Side-chain recognition of a bacterial four-helix bundle protein

Target, a bacterial four-helix bundle protein: MITENNSIIYKKCFKFSLEIIDIYRILVYQKKEFIMSKQLLRSGTSIGANLSESFNAQSNKDYVSKLYISLKEASEAHYWLKLLIYSNYIEQEVGNSLIKDISEIIRILSTIIKNNKRNHQ

Starting minibinder: MKKYTEEQQARWIAFYDKFEEQFYKLKAKYEESDGDDADGDELFALIMELREELDELAEEIDAEQ

Structure prediction before any mutation:
Amino acid sequence: MITENNSIIYKKCFKFSLEIIDIYRILVYQKKEFIMSKQLLRSGTSIGANLSESFNAQSNKDYVSKLYISLKEASEAHYWLKLLIYSNYIEQEVGNSLIKDISEIIRILSTIIKNNKRNHQ
Amino acid sequence: MKKYTEEQQARWIAFYDKFEEQFYKLKAKYEESDGDDADGDELFALIMELREELDELAEEIDAEQ
């Protein structure tokens, strides 16, 4: 059985959540950016939350639904990160690292969902 | 983007200040234990409180508009 503590994708989402909280502090305190940073905070921390809920799913349909929610949140976080980087609120080198991390999360979630749909059709 | 009222903004700031203090305390503990599962679970629970507050404020804004 896959749990939070032995799920590679969960650990990546958890690490990402910690990174997003760190960058949120910089955006608010140093850059005085309050609008996009809050959206990034919500979406970035919700990826792992929804993934964690999928581990308690009672059907495959419920499991996939939670994964789609996690993927939607990851896509939103990716969007806000790009805007914050292009607007120079996030320093380019740090921003590129965050984009790499969220892009990997998106790829893994997409693959899990695709594999699940193939196996249950 | 949704706008917070002055009251909602003050509530968010008060919540986040308390959250941030606890977060960095727990994050330090998690790092000192080299990612112990129990410390990670505690951090996760605190992050869930953050998510709940953000969702609650968003729902209040939707209901008012």

All structures and changes in binding described here are predicted, not measured.

1. The mutant taking binder glutamine 9 to lysine shows greatly reduced predicted binding. Gln9, in the binder's first helix, only grazes target Lys38, and the mutant cannot be placed reliably. Charge repulsion is conceivable, but so slight a contact explains little. The starting design remains the incumbent.

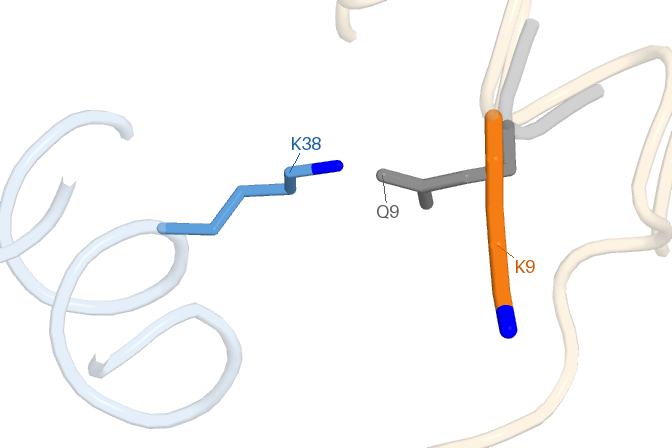
Glutamine 9 to lysine beside target Lys38, with the old side chain gray, the new one orange and target residues blue. Only one of the repeated predictions is pictured each time, with dashes for its possible hydrogen bonds; the discussion ignores those that don't recur across predictions.

2. Changing tyrosine 4 to arginine, arginine 51 to lysine and leucine 54 to arginine sharply reduces predicted binding relative to the incumbent. Binder Tyr4 lies against target Lys38, Leu54 against target Lys38, Leu41 and Arg42, and Arg51 forms a salt bridge with target Glu53. No dependable complex emerges, perhaps because the new arginines face an already positive patch.

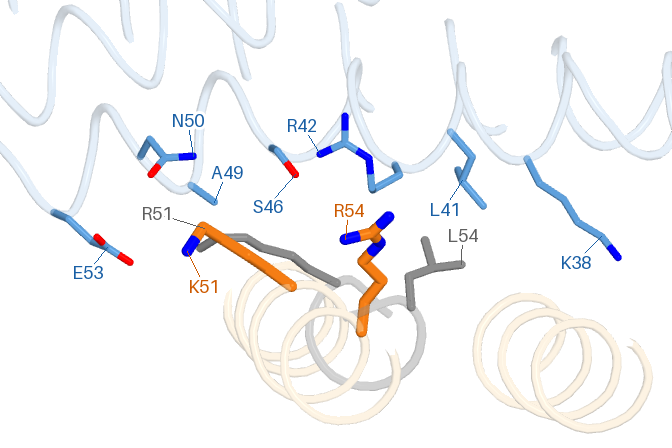
Arginine 51 to lysine and leucine 54 to arginine, with target Lys38, Leu41, Arg42 and Glu53.

3. Together, lysine 2 to isoleucine, leucine 54 to phenylalanine and aspartate 55 to asparagine make the binder stickier toward the target in the model. Binder Ile2, in a loop, now brushes target Ile35. In the second helix, Phe54 keeps the leucine's partners, perhaps covering them more broadly, and Asn55 still just reaches target Arg42. Target Lys38 gains a hydrogen bond from binder Tyr4 and a salt bridge from Asp62, and binder Arg51 bonds to target Thr45, although some packing is lost elsewhere. No single replacement can be credited, and all three pass into the new incumbent.

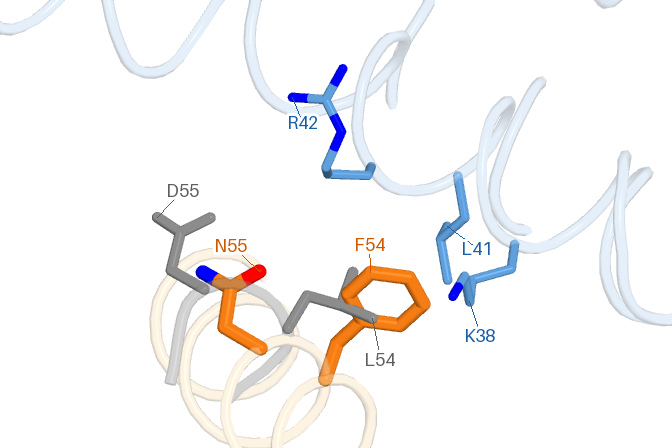
Leucine 54 to phenylalanine and aspartate 55 to asparagine, with target Lys38, Leu41 and Arg42.

4. Incorporating tryptophan 12 to aspartate, phenylalanine 44 to isoleucine and leucine 50 to tyrosine is predicted to cut affinity steeply. Binder Trp12 rests on target Phe34 and Lys38, and Phe44 on target Tyr10, Phe14 and Ser52, while Leu50 is marginal. Losing both aromatic side chains may be why the mutant finds no convincing position. The incumbent stays.

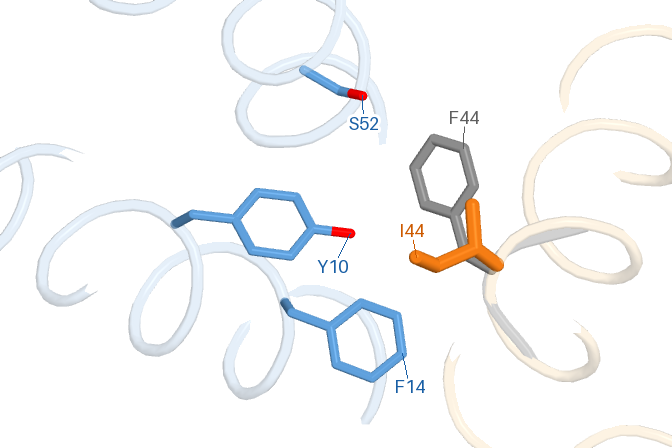
Phenylalanine 44 to isoleucine, laid onto the earlier pose, with target Tyr10, Phe14 and Ser52.

5. The glutamate 20 to leucine mutant shows far weaker predicted binding and is set aside. Binder Glu20 makes a salt bridge with target Arg25 and a hydrogen bond with target Tyr29. Leucine can make neither, and its complex is unresolved. Since this replacement stands alone, it suggests that the carboxylate matters here.

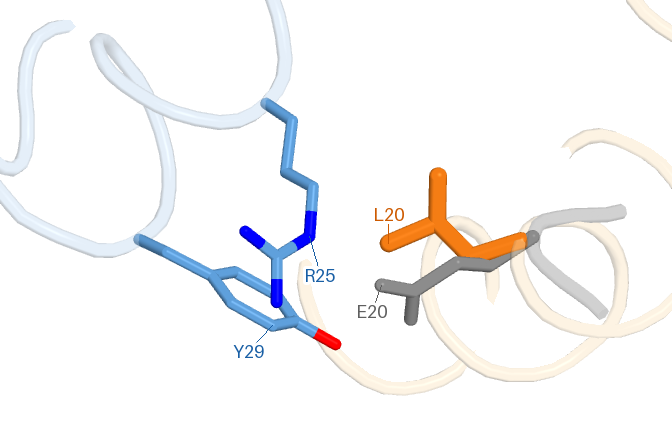
Glutamate 20 to leucine, with target Arg25 and Tyr29.

6. What tyrosine 24 to phenylalanine, isoleucine 47 to valine and leucine 50 to phenylalanine do to computed binding is reduce it greatly. In the incumbent, which stays, binder Tyr24 hydrogen-bonds to target Asp22, Ile47 meets target Phe14 and Ile21, and Leu50 skims target Ile21 and Leu41. The mutant's placement is uncertain. Valine may leave a gap, or the ring at 50 may crowd its neighbours.

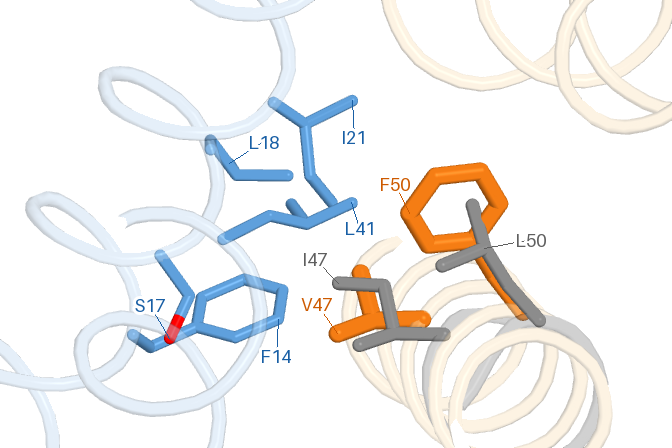
Isoleucine 47 to valine and leucine 50 to phenylalanine, with target Phe14, Ile21 and Leu41.

7. Tyrosine 16 to phenylalanine, lysine 27 to arginine and leucine 43 to phenylalanine render the binder much less sticky in the prediction, and are dropped. Binder Tyr16 hydrogen-bonds to the backbone of target Ile21, Lys27 lies lightly near target Asp22, and Leu43 fits against target Phe14 and Leu18. Extra bulk at 43 may be unwelcome, but without a trustworthy complex the cause stays open.

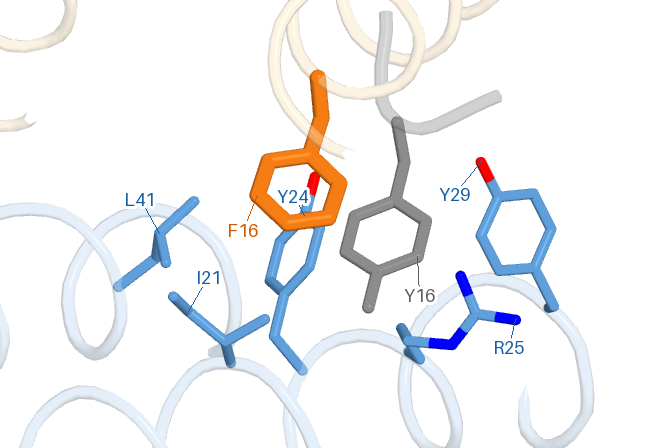
Tyrosine 16 to phenylalanine, with target Ile21, Tyr24, Arg25 and Tyr29.

8. Incorporating tyrosine 4 to glutamate, aspartate 17 to asparagine and phenylalanine 44 to glutamine is expected to lower affinity drastically. Binder Tyr4 covers target Phe34 and Ile35, and Asp17 hydrogen-bonds to target Tyr29. Polar side chains at 4 and 44 probably suit their largely hydrophobic partners poorly, and no clear binding mode results. The incumbent is retained.

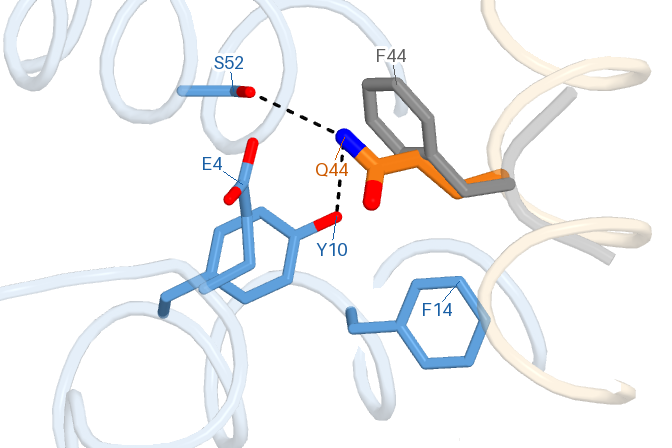
Phenylalanine 44 to glutamine, with target Tyr10, Phe14 and Ser52.

9. The mutant combining isoleucine 2 to leucine, tyrosine 16 to leucine and tyrosine 30 to methionine shows much poorer predicted binding, and is discarded. Binder Ile2 is peripheral, Tyr16 nestles among target Ile21, Tyr24, Arg25 and Tyr29, and Tyr30 lies on target Phe14 and Leu18. The mutant cannot be positioned with confidence. Losing the ring at 30 may contribute, though nothing isolates it.

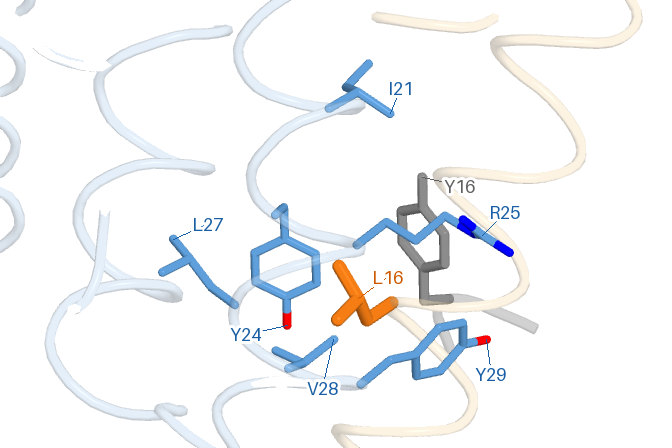
Tyrosine 16 to leucine, laid onto the earlier pose, with target Ile21, Tyr24, Arg25, Val28 and Tyr29.

10. What glutamine 9 to lysine does to predicted binding, relative to the present incumbent, is reduce it severely. Binder Gln9 now sits against target Phe34, and the lysine mutant again lacks a reliable placement. Lysine can lie comfortably along an aromatic ring, so the contacts do not explain the result. The incumbent holds.

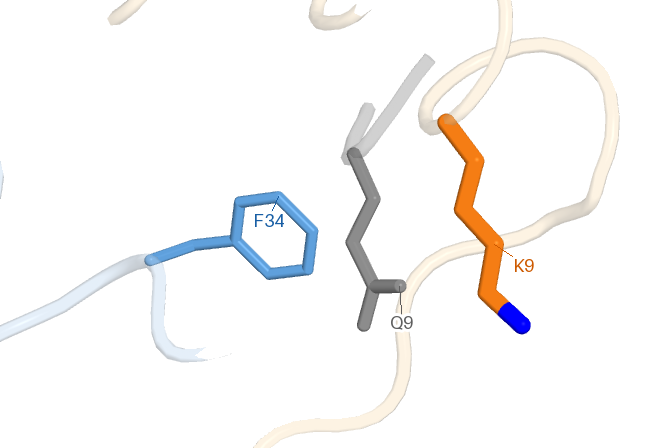
Glutamine 9 to lysine, with target Phe34.

11. Phenylalanine 44 to valine, methionine 48 to valine and leucine 50 to alanine leave the modelled binder far less sticky than the incumbent. All three shorten side chains on the binder's second helix. Valine presumably cannot span target Tyr10, Phe14 and Ser52 as Phe44 does, and may miss target Ala49, which Met48 reaches. The complex is poorly defined.

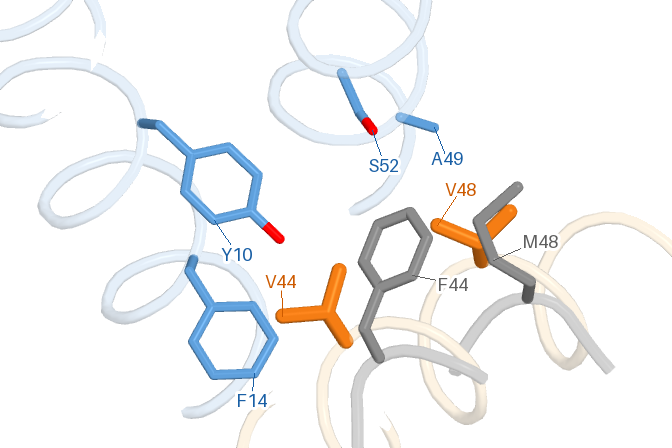
Phenylalanine 44 to valine and methionine 48 to valine, laid onto the earlier pose, with target Tyr10, Phe14, Ala49 and Ser52.

12. Incorporating aspartate 17 to threonine, glutamate 20 to lysine and phenylalanine 23 to methionine is predicted to weaken affinity greatly. The binder gives up the carboxylates that engage target Tyr29 and Arg25, and the ring that covers target Leu18 and Ile21. Lysine would probably repel Arg25 where glutamate attracts it. No credible arrangement appears, and the incumbent stands.

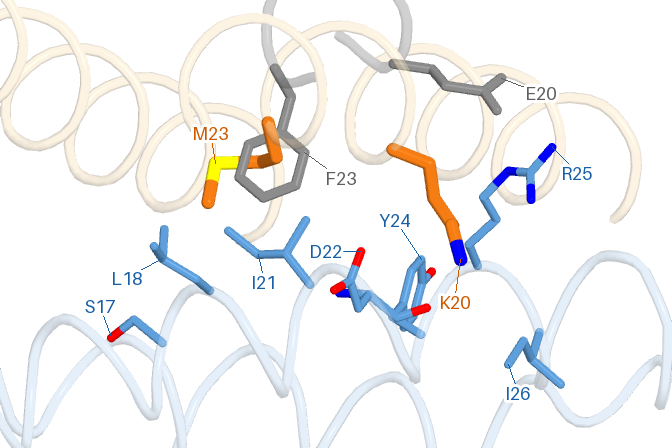
Glutamate 20 to lysine and phenylalanine 23 to methionine, laid onto the earlier pose, with target Leu18, Ile21 and Arg25.

13. The mutant with tyrosine 4 to serine, phenylalanine 23 to methionine and phenylalanine 44 to asparagine shows heavily reduced computed binding and is not kept. It strips the binder of rings lying over target Phe34, Ile21 and Phe14, respectively. The combined loss of hydrophobic surface may explain why it has no settled position.

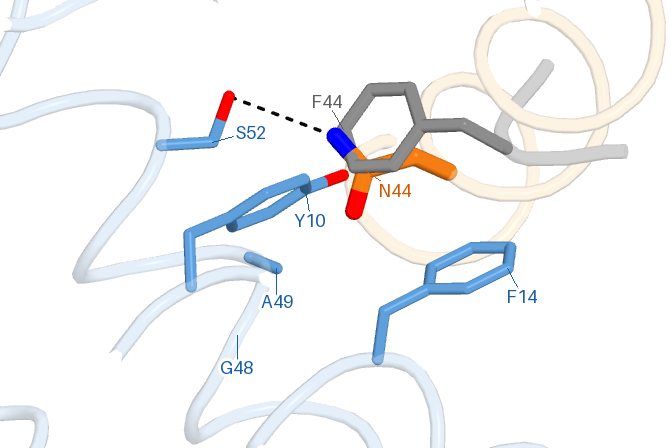
Phenylalanine 44 to asparagine, with target Tyr10, Phe14 and Ser52.

14. What glutamine 9 to leucine, phenylalanine 15 to isoleucine and tyrosine 16 to lysine do to predicted binding is reduce it. The binder adopts a different pose, with Leu9 on target Ile35 and Ile15 on target Tyr79. Binder Lys16 leaves the tyrosine's site for target Glu76, Tyr79 and Trp80, close to the like charge of target Arg42. A cation may be ill suited to the original site beside target Arg25. The incumbent remains.

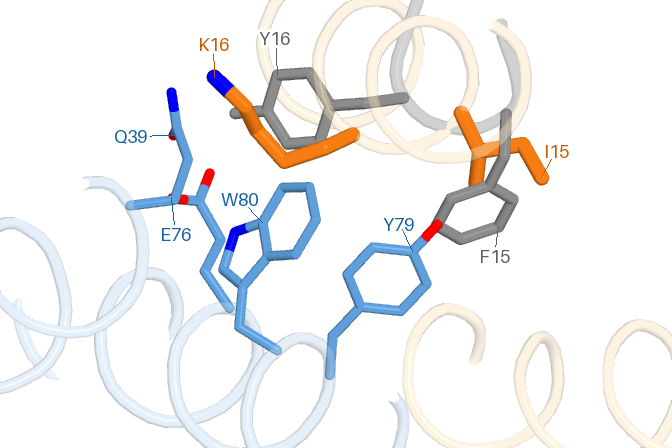
Tyrosine 16 to lysine and phenylalanine 15 to isoleucine, with the old binder laid onto the new pose, beside target Glu76, Tyr79 and Trp80.

15. Phenylalanine 15 to tryptophan, glutamate 20 to isoleucine and phenylalanine 44 to histidine make the binder much less sticky in the calculation. Binder Trp15 gains packing against target Tyr24 and Leu41. However, Ile20 touches target Arg25 without a salt bridge and loses the bond to target Tyr29, while His44 trades the phenylalanine's packing for a hydrogen bond to target Tyr10. The bridge from binder Asp62 to target Lys38 also disappears. The losses apparently outweigh the gains, and the incumbent stays.

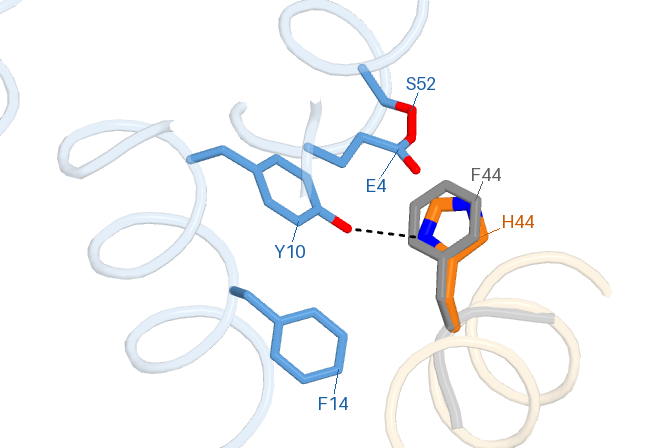
Phenylalanine 44 to histidine, with target Tyr10, Phe14 and Ser52.

16. Incorporating tyrosine 16 to tryptophan, phenylalanine 44 to methionine and isoleucine 61 to leucine is expected to reduce affinity greatly, so none is kept. Binder Trp16 retains the tyrosine's packing partners but not its hydrogen bond. Met44 meets target Tyr10 and Phe14 but not Ser52, and position 61 has no lasting contact either way. These modest changes hardly explain so large a drop, though methionine may fit less well than a flat ring.

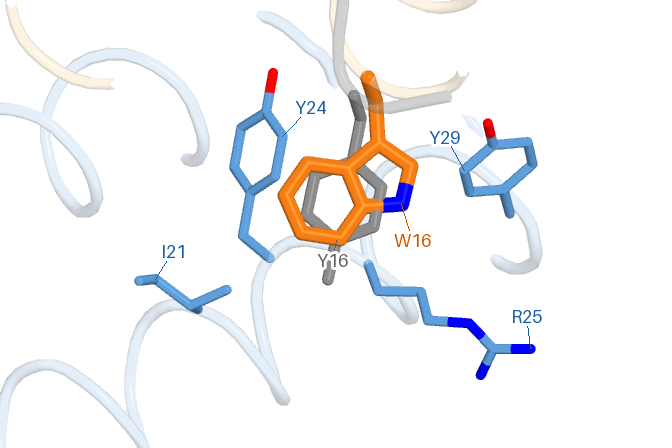
Tyrosine 16 to tryptophan, with target Ile21, Tyr24, Arg25 and Tyr29.

17. The methionine 48 to isoleucine mutant shows far lower predicted binding than the incumbent. Binder Met48 lies on target Ala49, and with isoleucine the complex becomes uncertain. Like the valine tried earlier, isoleucine branches near the backbone, so this site may need a long, flexible side chain.

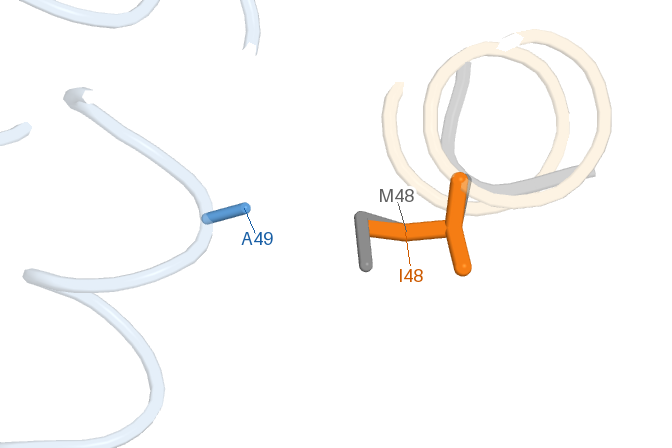
Methionine 48 to isoleucine, with target Ala49.

18. What glutamine 9 to lysine, tryptophan 12 to phenylalanine and tyrosine 16 to leucine do to predicted binding is improve it. Binder Lys9 and Phe12 both rest on target Phe34. Leu16 gives up target Ile21 and its backbone hydrogen bond, keeps target Tyr24, Arg25 and Tyr29, and adds Val28. Binder Asp17 gains a backbone hydrogen bond to target Tyr29, and Phe54 exchanges target Arg42 for target Tyr24. Lys9 and Leu16 each appeared in much poorer mutants, so context evidently matters; smaller side chains at 12 and 16 may let the helix seat differently. This mutant becomes the incumbent.

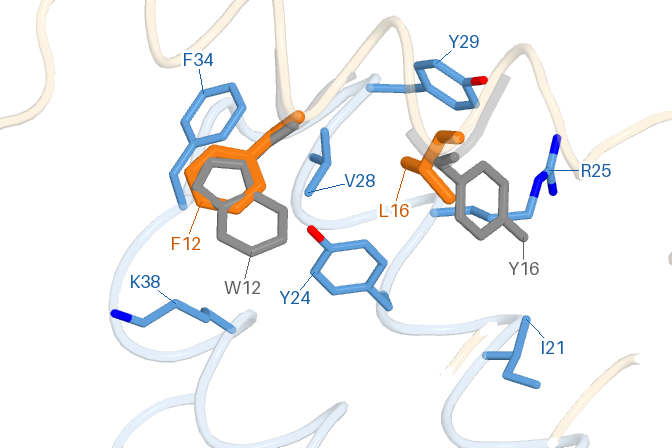
Tyrosine 16 to leucine and tryptophan 12 to phenylalanine, with target Tyr24, Arg25, Val28, Tyr29, Phe34 and Lys38.

19. Tyrosine 24 to isoleucine renders the modelled binder stickier toward the target and is carried forward. Binder Tyr24 hydrogen-bonds to target Asp22 and Arg25, whereas Ile24 simply leans on Arg25, which binder Phe23 now also reaches. The compact side chain may allow closer packing around the arginine's hydrocarbon stem, making the hydrogen bonds dispensable here.

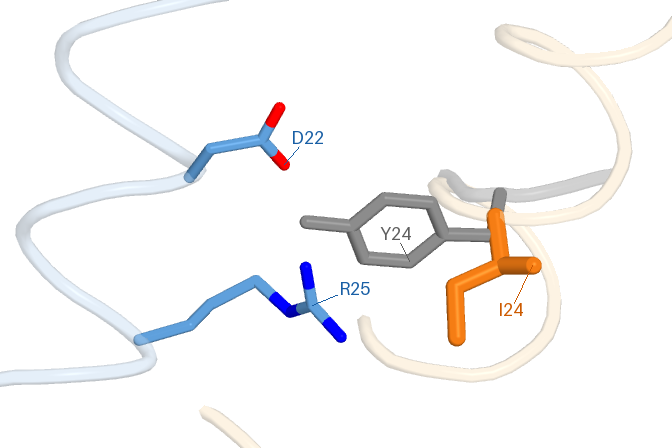
Tyrosine 24 to isoleucine, with target Asp22 and Arg25.

This last incumbent is the best design overall, with a confidently modelled interface and far better predicted binding than the start. It carries Ile2, Lys9, Phe12, Leu16, Ile24, Phe54 and Asn55.

Final sequence: MIKYTEEQKARFIAFLDKFEEQFIKLKAKYEESDGDDADGDELFALIMELREEFNELAEEIDAEQ

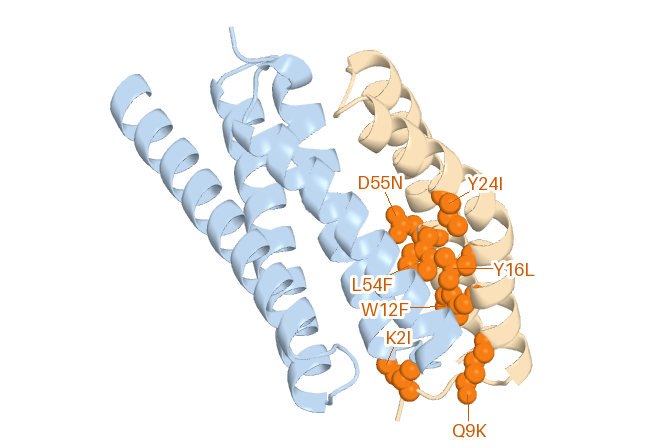
The whole final complex, with the target pale blue, the binder pale orange and side chains that differ from the start as orange spheres.

The predictions favor hydrophobic cover for the target's Tyr10, Phe14, Leu18 and Ile21, supplied by binder Phe23, Tyr30, Leu43, Phe44 and Ile47, with unbranched Met48 on target Ala49. Every mutant lacking Phe44 fares far worse, though each carries other replacements too. Around target Phe34, Ile35 and Lys38, they favor rings at binder positions 4, 12 and 54. Around target Arg25 and Tyr29, they favor acidic Glu20 and Asp17 alongside aliphatic side chains at 16 and 24. Binder Lys27 and Asp62 pair with target Asp22 and Lys38, and binder Arg51 hydrogen-bonds to target Thr45 and Ser46.

The predictions disfavor removing the acid at 20, branching at 48, small or polar replacements for the rings at 4 and 44, and probably arginines facing target Lys38 and Arg42. Lys9 and Leu16 are favored only when introduced together with Phe12, so they are best treated as a set.